# Shaping a nanobody against a nucleotidyl transferase domain

The surface this nanobody covers belongs to a bacterial polymerase nucleotidyl transferase domain-containing protein. It spans the N-terminal helix, helices near the C-terminus, some neighbouring strand residues and the loop that ends the chain.

Target sequence: MTLTIVNDTLKTILARLKRELKNHYGDRLKQLIMFGSQARGDAHPDSDIDVLVVLKGEVNASEEIEKTGFIIASLSLEKDSVISCIFMDEYRFIHRSGPLLRNIRKEGIIL

Starting nanobody: ELQLVESGGGLVQAGGSLTVSCAASGFSFFLANSHWSRQAPGKERELVATIDIFGDTNYADTVKGRFTISRDNAKNTLYLQMNSLKPEDTAMYYCAREVPFGDGPDYWGQGTQVTVSG

All structures and outcomes here are computed, and none of these binders has been made or measured. Numbering is sequential along each chain and follows no antibody scheme. Mutations are always in the binder, and each variant is built on and compared with the incumbent, the best design so far.

## Variant 1

Problem: How does the starting design respond to V99L+P100D in CDR3?

Solution: The pair is predicted to destabilize the complex greatly. Binder Val99 only grazes the target, whereas Pro100 rests against target Ile33, Arg105, Gly108 and Ile110. A carboxylate probably suits this largely nonpolar patch poorly, but the variant cannot be placed reliably and the two effects cannot be separated.

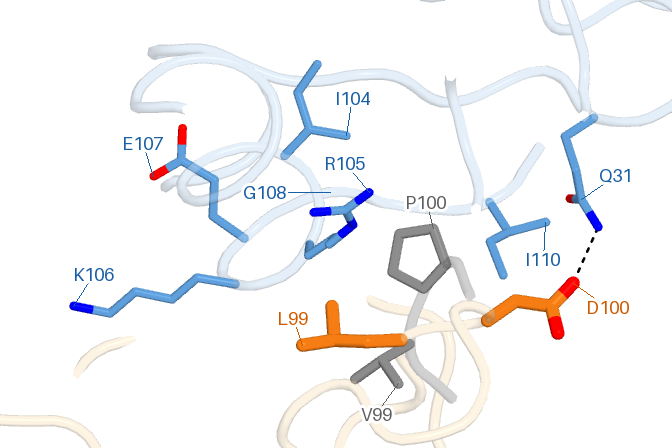
V99L+P100D is shown near target Arg105, Gly108 and Ile110, with old side chains gray, new ones orange and target residues blue. Dashes in these pictures mark polar contacts in a single prediction; the discussion ignores those that don't recur across predictions.

## Variant 2

Problem: What follows from N33M+P100R, in CDR1 and CDR3?

Solution: This variant ranks worse. In the incumbent, binder Asn33 hydrogen-bonds to the backbone of target Ile110. Methionine lacks the amide for that bond, and arginine replaces the compact Pro100 ring with a long, charged chain. Either could matter, and no dependable pose emerges to settle it.

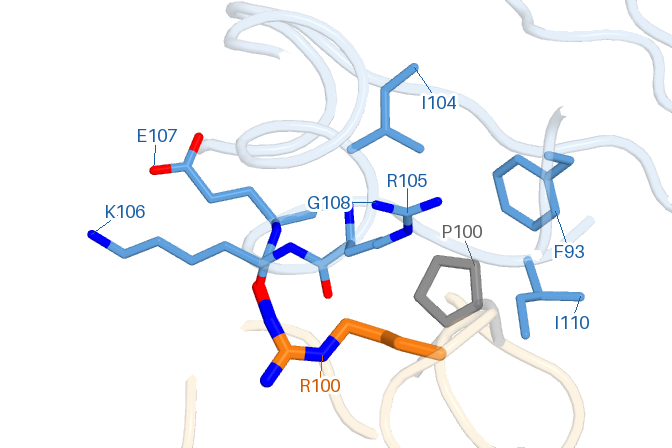
P100R is shown beside target Phe93, Arg105 and Ile110.

## Variant 3

Problem: Does F30R+E98I, in CDR1 and CDR3, help or hurt?

Solution: It is predicted to be beneficial and becomes the incumbent. Binder Phe30 lies against Asn7 and Lys11 of the target's first helix. Arg30 keeps the backbone hydrogen bond to Lys11 and adds a salt bridge to target Asp8, perhaps offsetting the like charge of that lysine. Binder Glu98 leans on target Ile110, which Ile98 only brushes. Neither mutation can be credited alone.

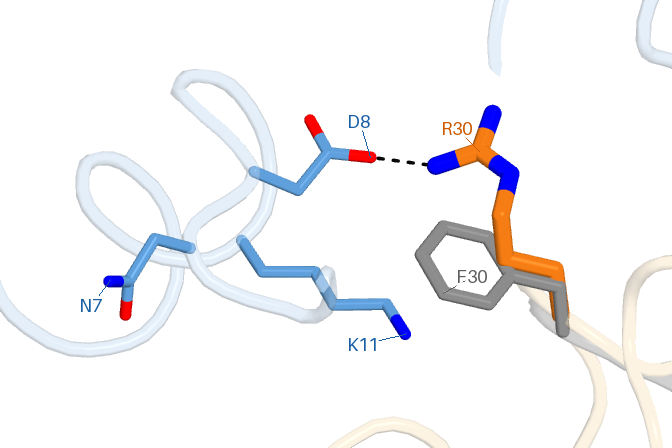
F30R is shown with target Asn7, Asp8 and Lys11.

## Variant 4

Problem: With Arg30 and Ile98 carried forward, how does N33V+P105A fare?

Solution: The modelled interaction gets weaker. Valine's side chain cannot reproduce the hydrogen bond from binder Asn33 to target Ile110. Binder Pro105 has no lasting target contact, though it may help shape CDR3. Both explanations are tentative because the variant's placement is uncertain.

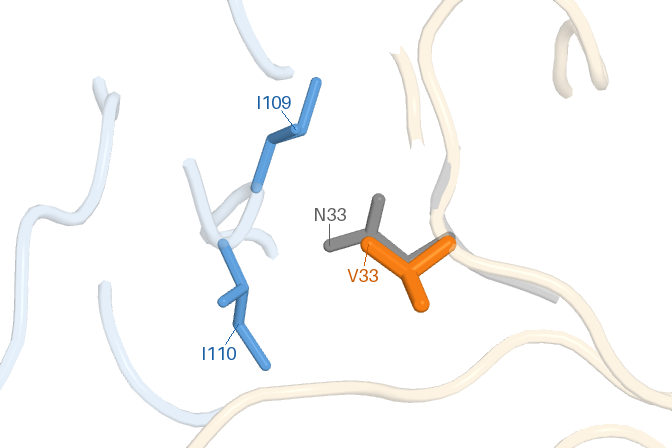
N33V is shown next to target Ile109 and Ile110.

## Variant 5

Problem: What happens with N33Q+P105Y at the same positions?

Solution: The pair ranks far worse than the incumbent. Glutamine retains an amide, but its extra carbon may misalign that group with the backbone of target Ile110. Tyrosine also removes proline's constraint on CDR3. There is no trustworthy pose against which to check either idea.

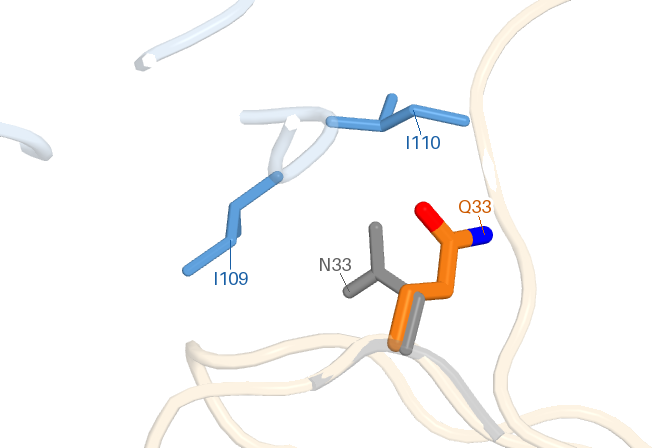
N33Q is shown beside target Ile109 and Ile110.

## Variant 6

Problem: What is the effect of N33L+R97E, in CDR1 and CDR3?

Solution: It is predicted to be strongly deleterious. In the incumbent, binder Asn33 and Arg97 hydrogen-bond to the backbone of target Ile110 and Lys106, respectively. Neither new side chain is a hydrogen-bond donor, so both links are plausibly lost, although the binding geometry is unresolved.

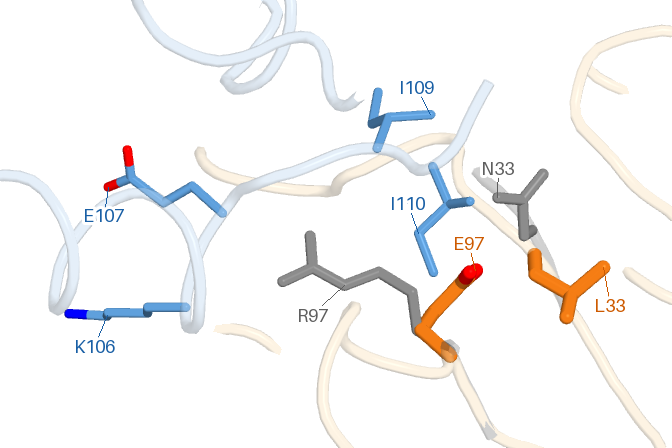
N33L+R97E is overlaid on the incumbent's pose, near target Lys106, Glu107 and Ile110.

## Variant 7

Problem: How does the polar pair N33D+R97Q compare with the incumbent?

Solution: The modelled interaction gets much weaker, and no reliable pose results. Aspartate has the shape of binder Asn33 but cannot donate a hydrogen bond to target Ile110. Glutamine can donate one, yet may fall short of the target Lys106 backbone that Arg97 reaches.

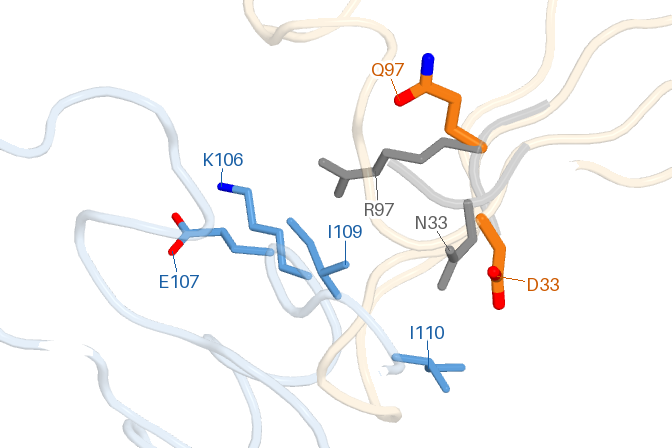
N33D+R97Q is overlaid on the incumbent's pose, near target Lys106, Ile109 and Ile110.

## Variant 8

Problem: What does R97Y do on its own?

Solution: It is predicted to destabilize the complex severely, leaving no well-defined pose. This single mutation shows that binder position 97 matters in its own right. Arginine's long, flexible chain and multiple donors probably engage the backbone around target Lys106 in a way a rigid phenol cannot.

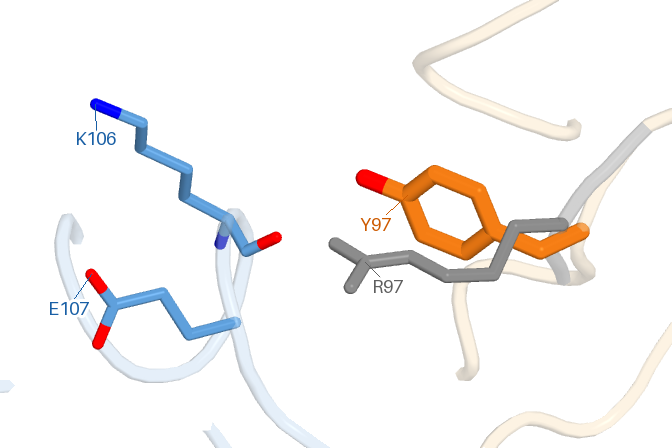
R97Y is overlaid on the incumbent's pose, beside target Lys106 and Glu107.

## Variant 9

Problem: Where does F29V+R30W, in CDR1, rank?

Solution: It ranks better, and both mutations are kept. Binder Trp30 trades the salt bridge with target Asp8 for a hydrogen bond, lies against Asn7 and Lys11, and retains the backbone bond to Lys11. Position 29 has no stable contact before or after. Binder Leu31, Ile53 and Asn73 gain contacts with target Asn7, Leu111 and Thr4, respectively. Better packing without charge repulsion is a plausible cause, though Val29 may contribute.

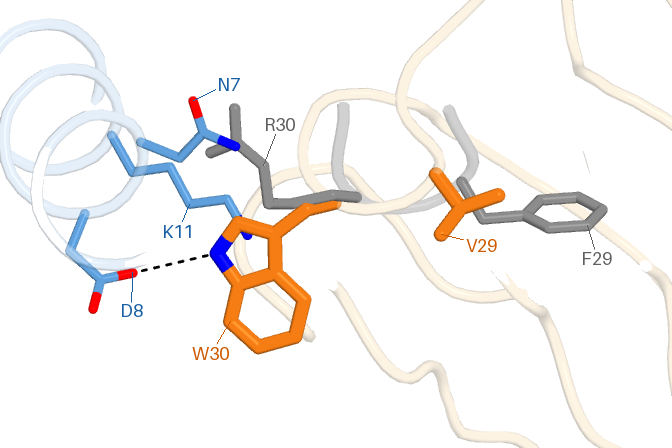
F29V+R30W is shown with target Asn7, Asp8 and Lys11.

## Variant 10

Problem: How does the new incumbent take P100N+F101Y in CDR3?

Solution: The pair is predicted to be deleterious. Binder Asn100 loses proline's contacts with target Ile33 and Ile110 and only skims Arg105 and Gly108. Tyr101 leaves target Ile94 for Ile33, Phe93 and Ile110, keeping Arg105. Binder Ser28 gains a hydrogen bond to target Asn7, but Arg97 loses its bonds to the backbone of target Lys106 and Glu107, which may cost more.

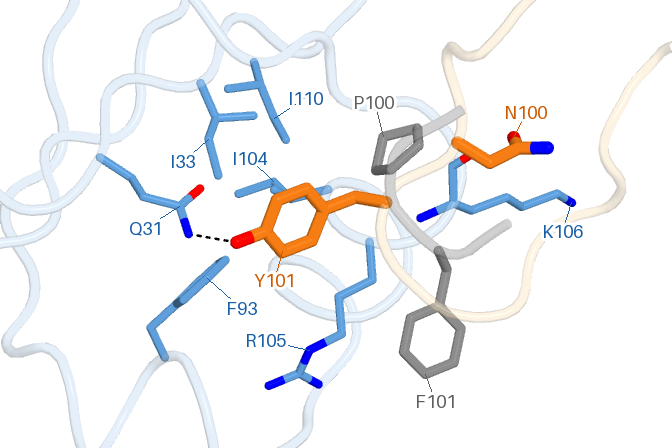
P100N+F101Y is shown near target Ile33, Phe93 and Arg105, with the incumbent overlaid on the variant's pose.

## Variant 11

Problem: What is the outcome of F101R alone?

Solution: It is predicted to be roughly neutral, so the incumbent stays. Binder Phe101 touches target Ile94 and Arg105, while Arg101 keeps only the latter. The ring and its Ile94 contact therefore seem dispensable.

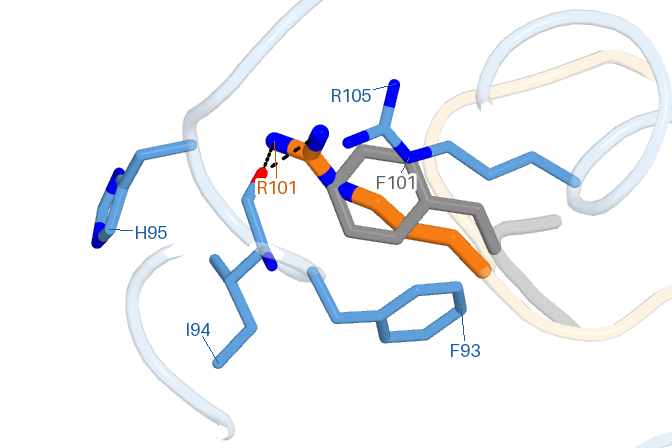
F101R is shown beside target Phe93, Ile94 and Arg105.

## Variant 12

Problem: How does P100E affect the complex?

Solution: The modelled interaction gets far weaker, and the binder cannot be positioned with confidence. Here the loss belongs to binder position 100 alone. Glutamate would bring a charge into proline's site by target Ile33 and Ile110, and may also loosen the loop.

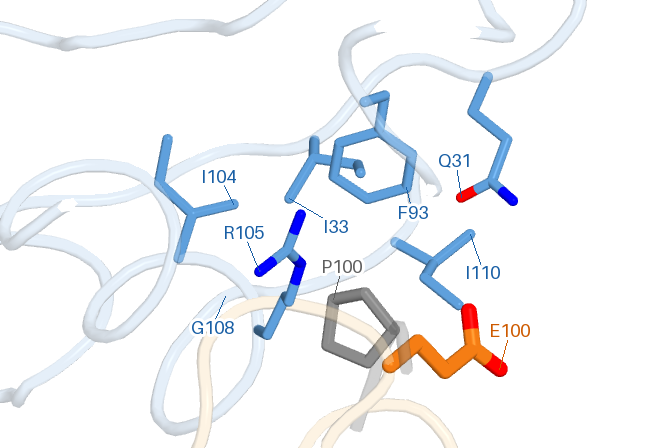
P100E is overlaid on the incumbent's pose, among target Ile33, Arg105 and Ile110.

## Variant 13

Problem: What comes of P100I+F101Y?

Solution: This combination ranks worse. Binder Ile100 keeps proline's partners and adds target Phe93, while Tyr101 exchanges target Ile94 and Arg105 for Phe93. Binder Arg97 loses its hydrogen bond and packing with target Glu107. A nonpolar residue can apparently occupy the proline site, but the pair may shift the rest of CDR3 unfavorably.

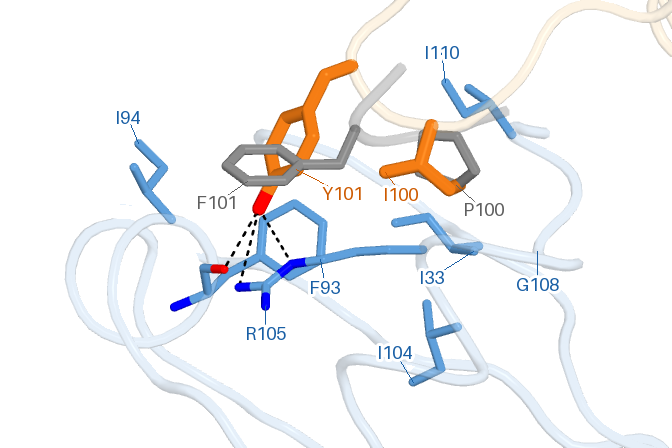
P100I+F101Y is shown with target Ile33, Phe93, Ile94 and Ile110.

## Variant 14

Problem: Taken alone, what does N33M do in CDR1?

Solution: It is predicted to destabilize the complex. Binder Met33 sits against target Ile110 but lacks asparagine's hydrogen bond to its backbone, and binder Arg97 stops packing against target Glu107. Nonpolar contact seems an inadequate substitute for the directional bond.

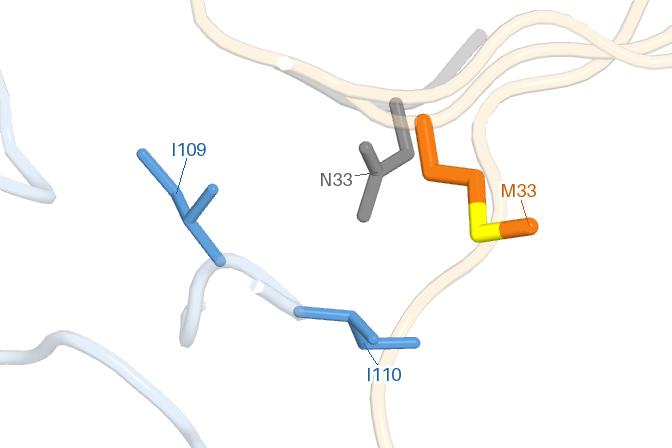
N33M is shown next to target Ile109 and Ile110.

## Variant 15

Problem: How does W30Y+D103A, in CDR1 and CDR3, fare?

Solution: The modelled interaction gets stronger, making this the incumbent. Binder Tyr30 preserves tryptophan's contacts with target Asn7, Asp8 and Lys11. Ala103 settles against target Arg105, whereas Asp103 has no regular partner. Binder Pro100 also gains target Phe93, and Phe101 gains target Gln31 and Glu90. The small alanine may let CDR3 approach more closely, but its effect is not isolated.

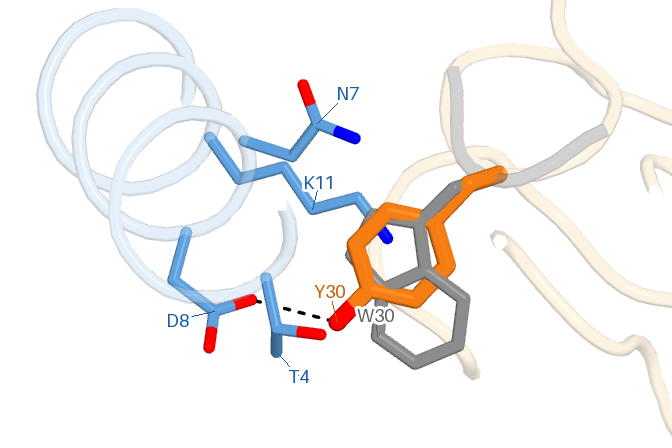
W30Y is shown with target Thr4, Asn7, Asp8 and Lys11.

## Variant 16

Problem: What results from Y30R+P100V?

Solution: The variant ranks far worse. Binder Val100 touches the same target residues as proline. Arg30 restores the salt bridge to target Asp8 but gives up the ring's packing and puts a positive charge near Lys11. Binder Leu31 loses target Asn7 and Leu10, and Ile53 loses target Leu111. A looser fit along the helix, the loss of proline's rigidity, or both may be responsible.

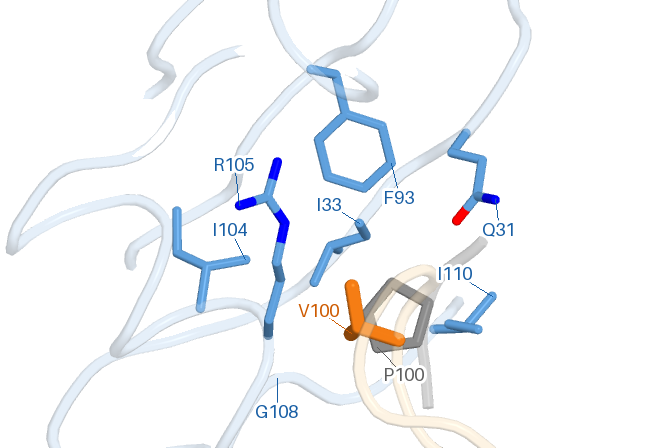
P100V is shown among target Ile33, Phe93, Gly108 and Ile110.

## Variant 17

Problem: What is the effect of S34L in CDR1?

Solution: It is predicted to stabilize the complex and is carried forward. Neither Ser34 nor Leu34 consistently touches the target, and binder Phe101 loses target Glu90 and Ile94, so the contacts do not explain the gain. Leucine might improve packing within the nanobody itself.

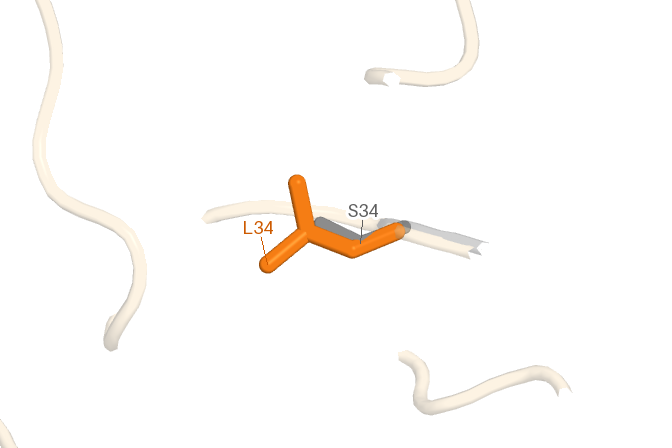
S34L is shown with no target residue close enough to be drawn.

## Variant 18

Problem: Where does F101W, in CDR3, rank?

Solution: It ranks about level with the incumbent, which is retained. Both rings lie against target Gln31, and the backbone hydrogen bond to that residue persists. Binder Trp101 lacks phenylalanine's contact with target Ile110, at little apparent cost.

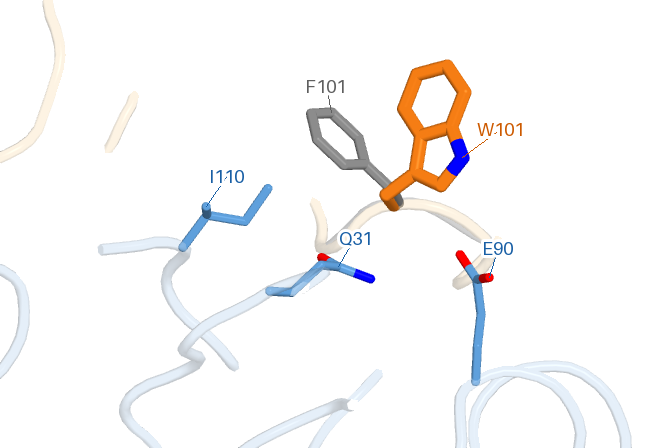
F101W is shown beside target Gln31, Glu90 and Ile110.

## The resulting design

The best design is variant 17, which carries F29V+F30Y+S34L+E98I+D103A. It ranks far better than the start, and its interface is predicted with confidence.

Final nanobody: ELQLVESGGGLVQAGGSLTVSCAASGFSVYLANLHWSRQAPGKERELVATIDIFGDTNYADTVKGRFTISRDNAKNTLYLQMNSLKPEDTAMYYCARIVPFGAGPDYWGQGTQVTVSG

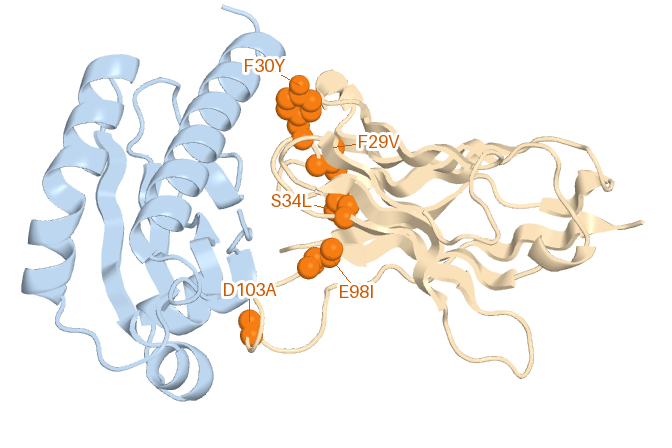
The whole final complex is shown with the target pale blue, the binder pale orange and side chains that differ from the start as orange spheres.

## What this target wants from a binder

Along the target's first helix, the predictions favor an aromatic residue with a hydrogen-bond donor at binder position 30. Tyrosine or tryptophan covers target Asn7 and Lys11 while bonding to Asp8, although neither is tried as a single mutation. Binder Leu31, Ile53 and Phe54, never varied, extend the nonpolar contact across that helix and the target's terminal loop.

Near the target's C-terminus, the predictions favor side chains that hydrogen-bond to backbone: binder Asn33 for target Ile110, and binder Arg97 for target Lys106, Glu107 and Gly108. They also favor compact, rigid Pro100 against target Ile33, Phe93, Gly108 and Ile110. Every variant that replaces one of these binder residues ranks worse, including a single mutation at each. Above all, avoid an acid at position 100 or the loss of Arg97.

Binder position 101 is more permissive, with phenylalanine, arginine and tryptophan ranking similarly. Alanine at 103 accompanies a predicted gain, and leucine at 34 is favored even without a steady contact of its own.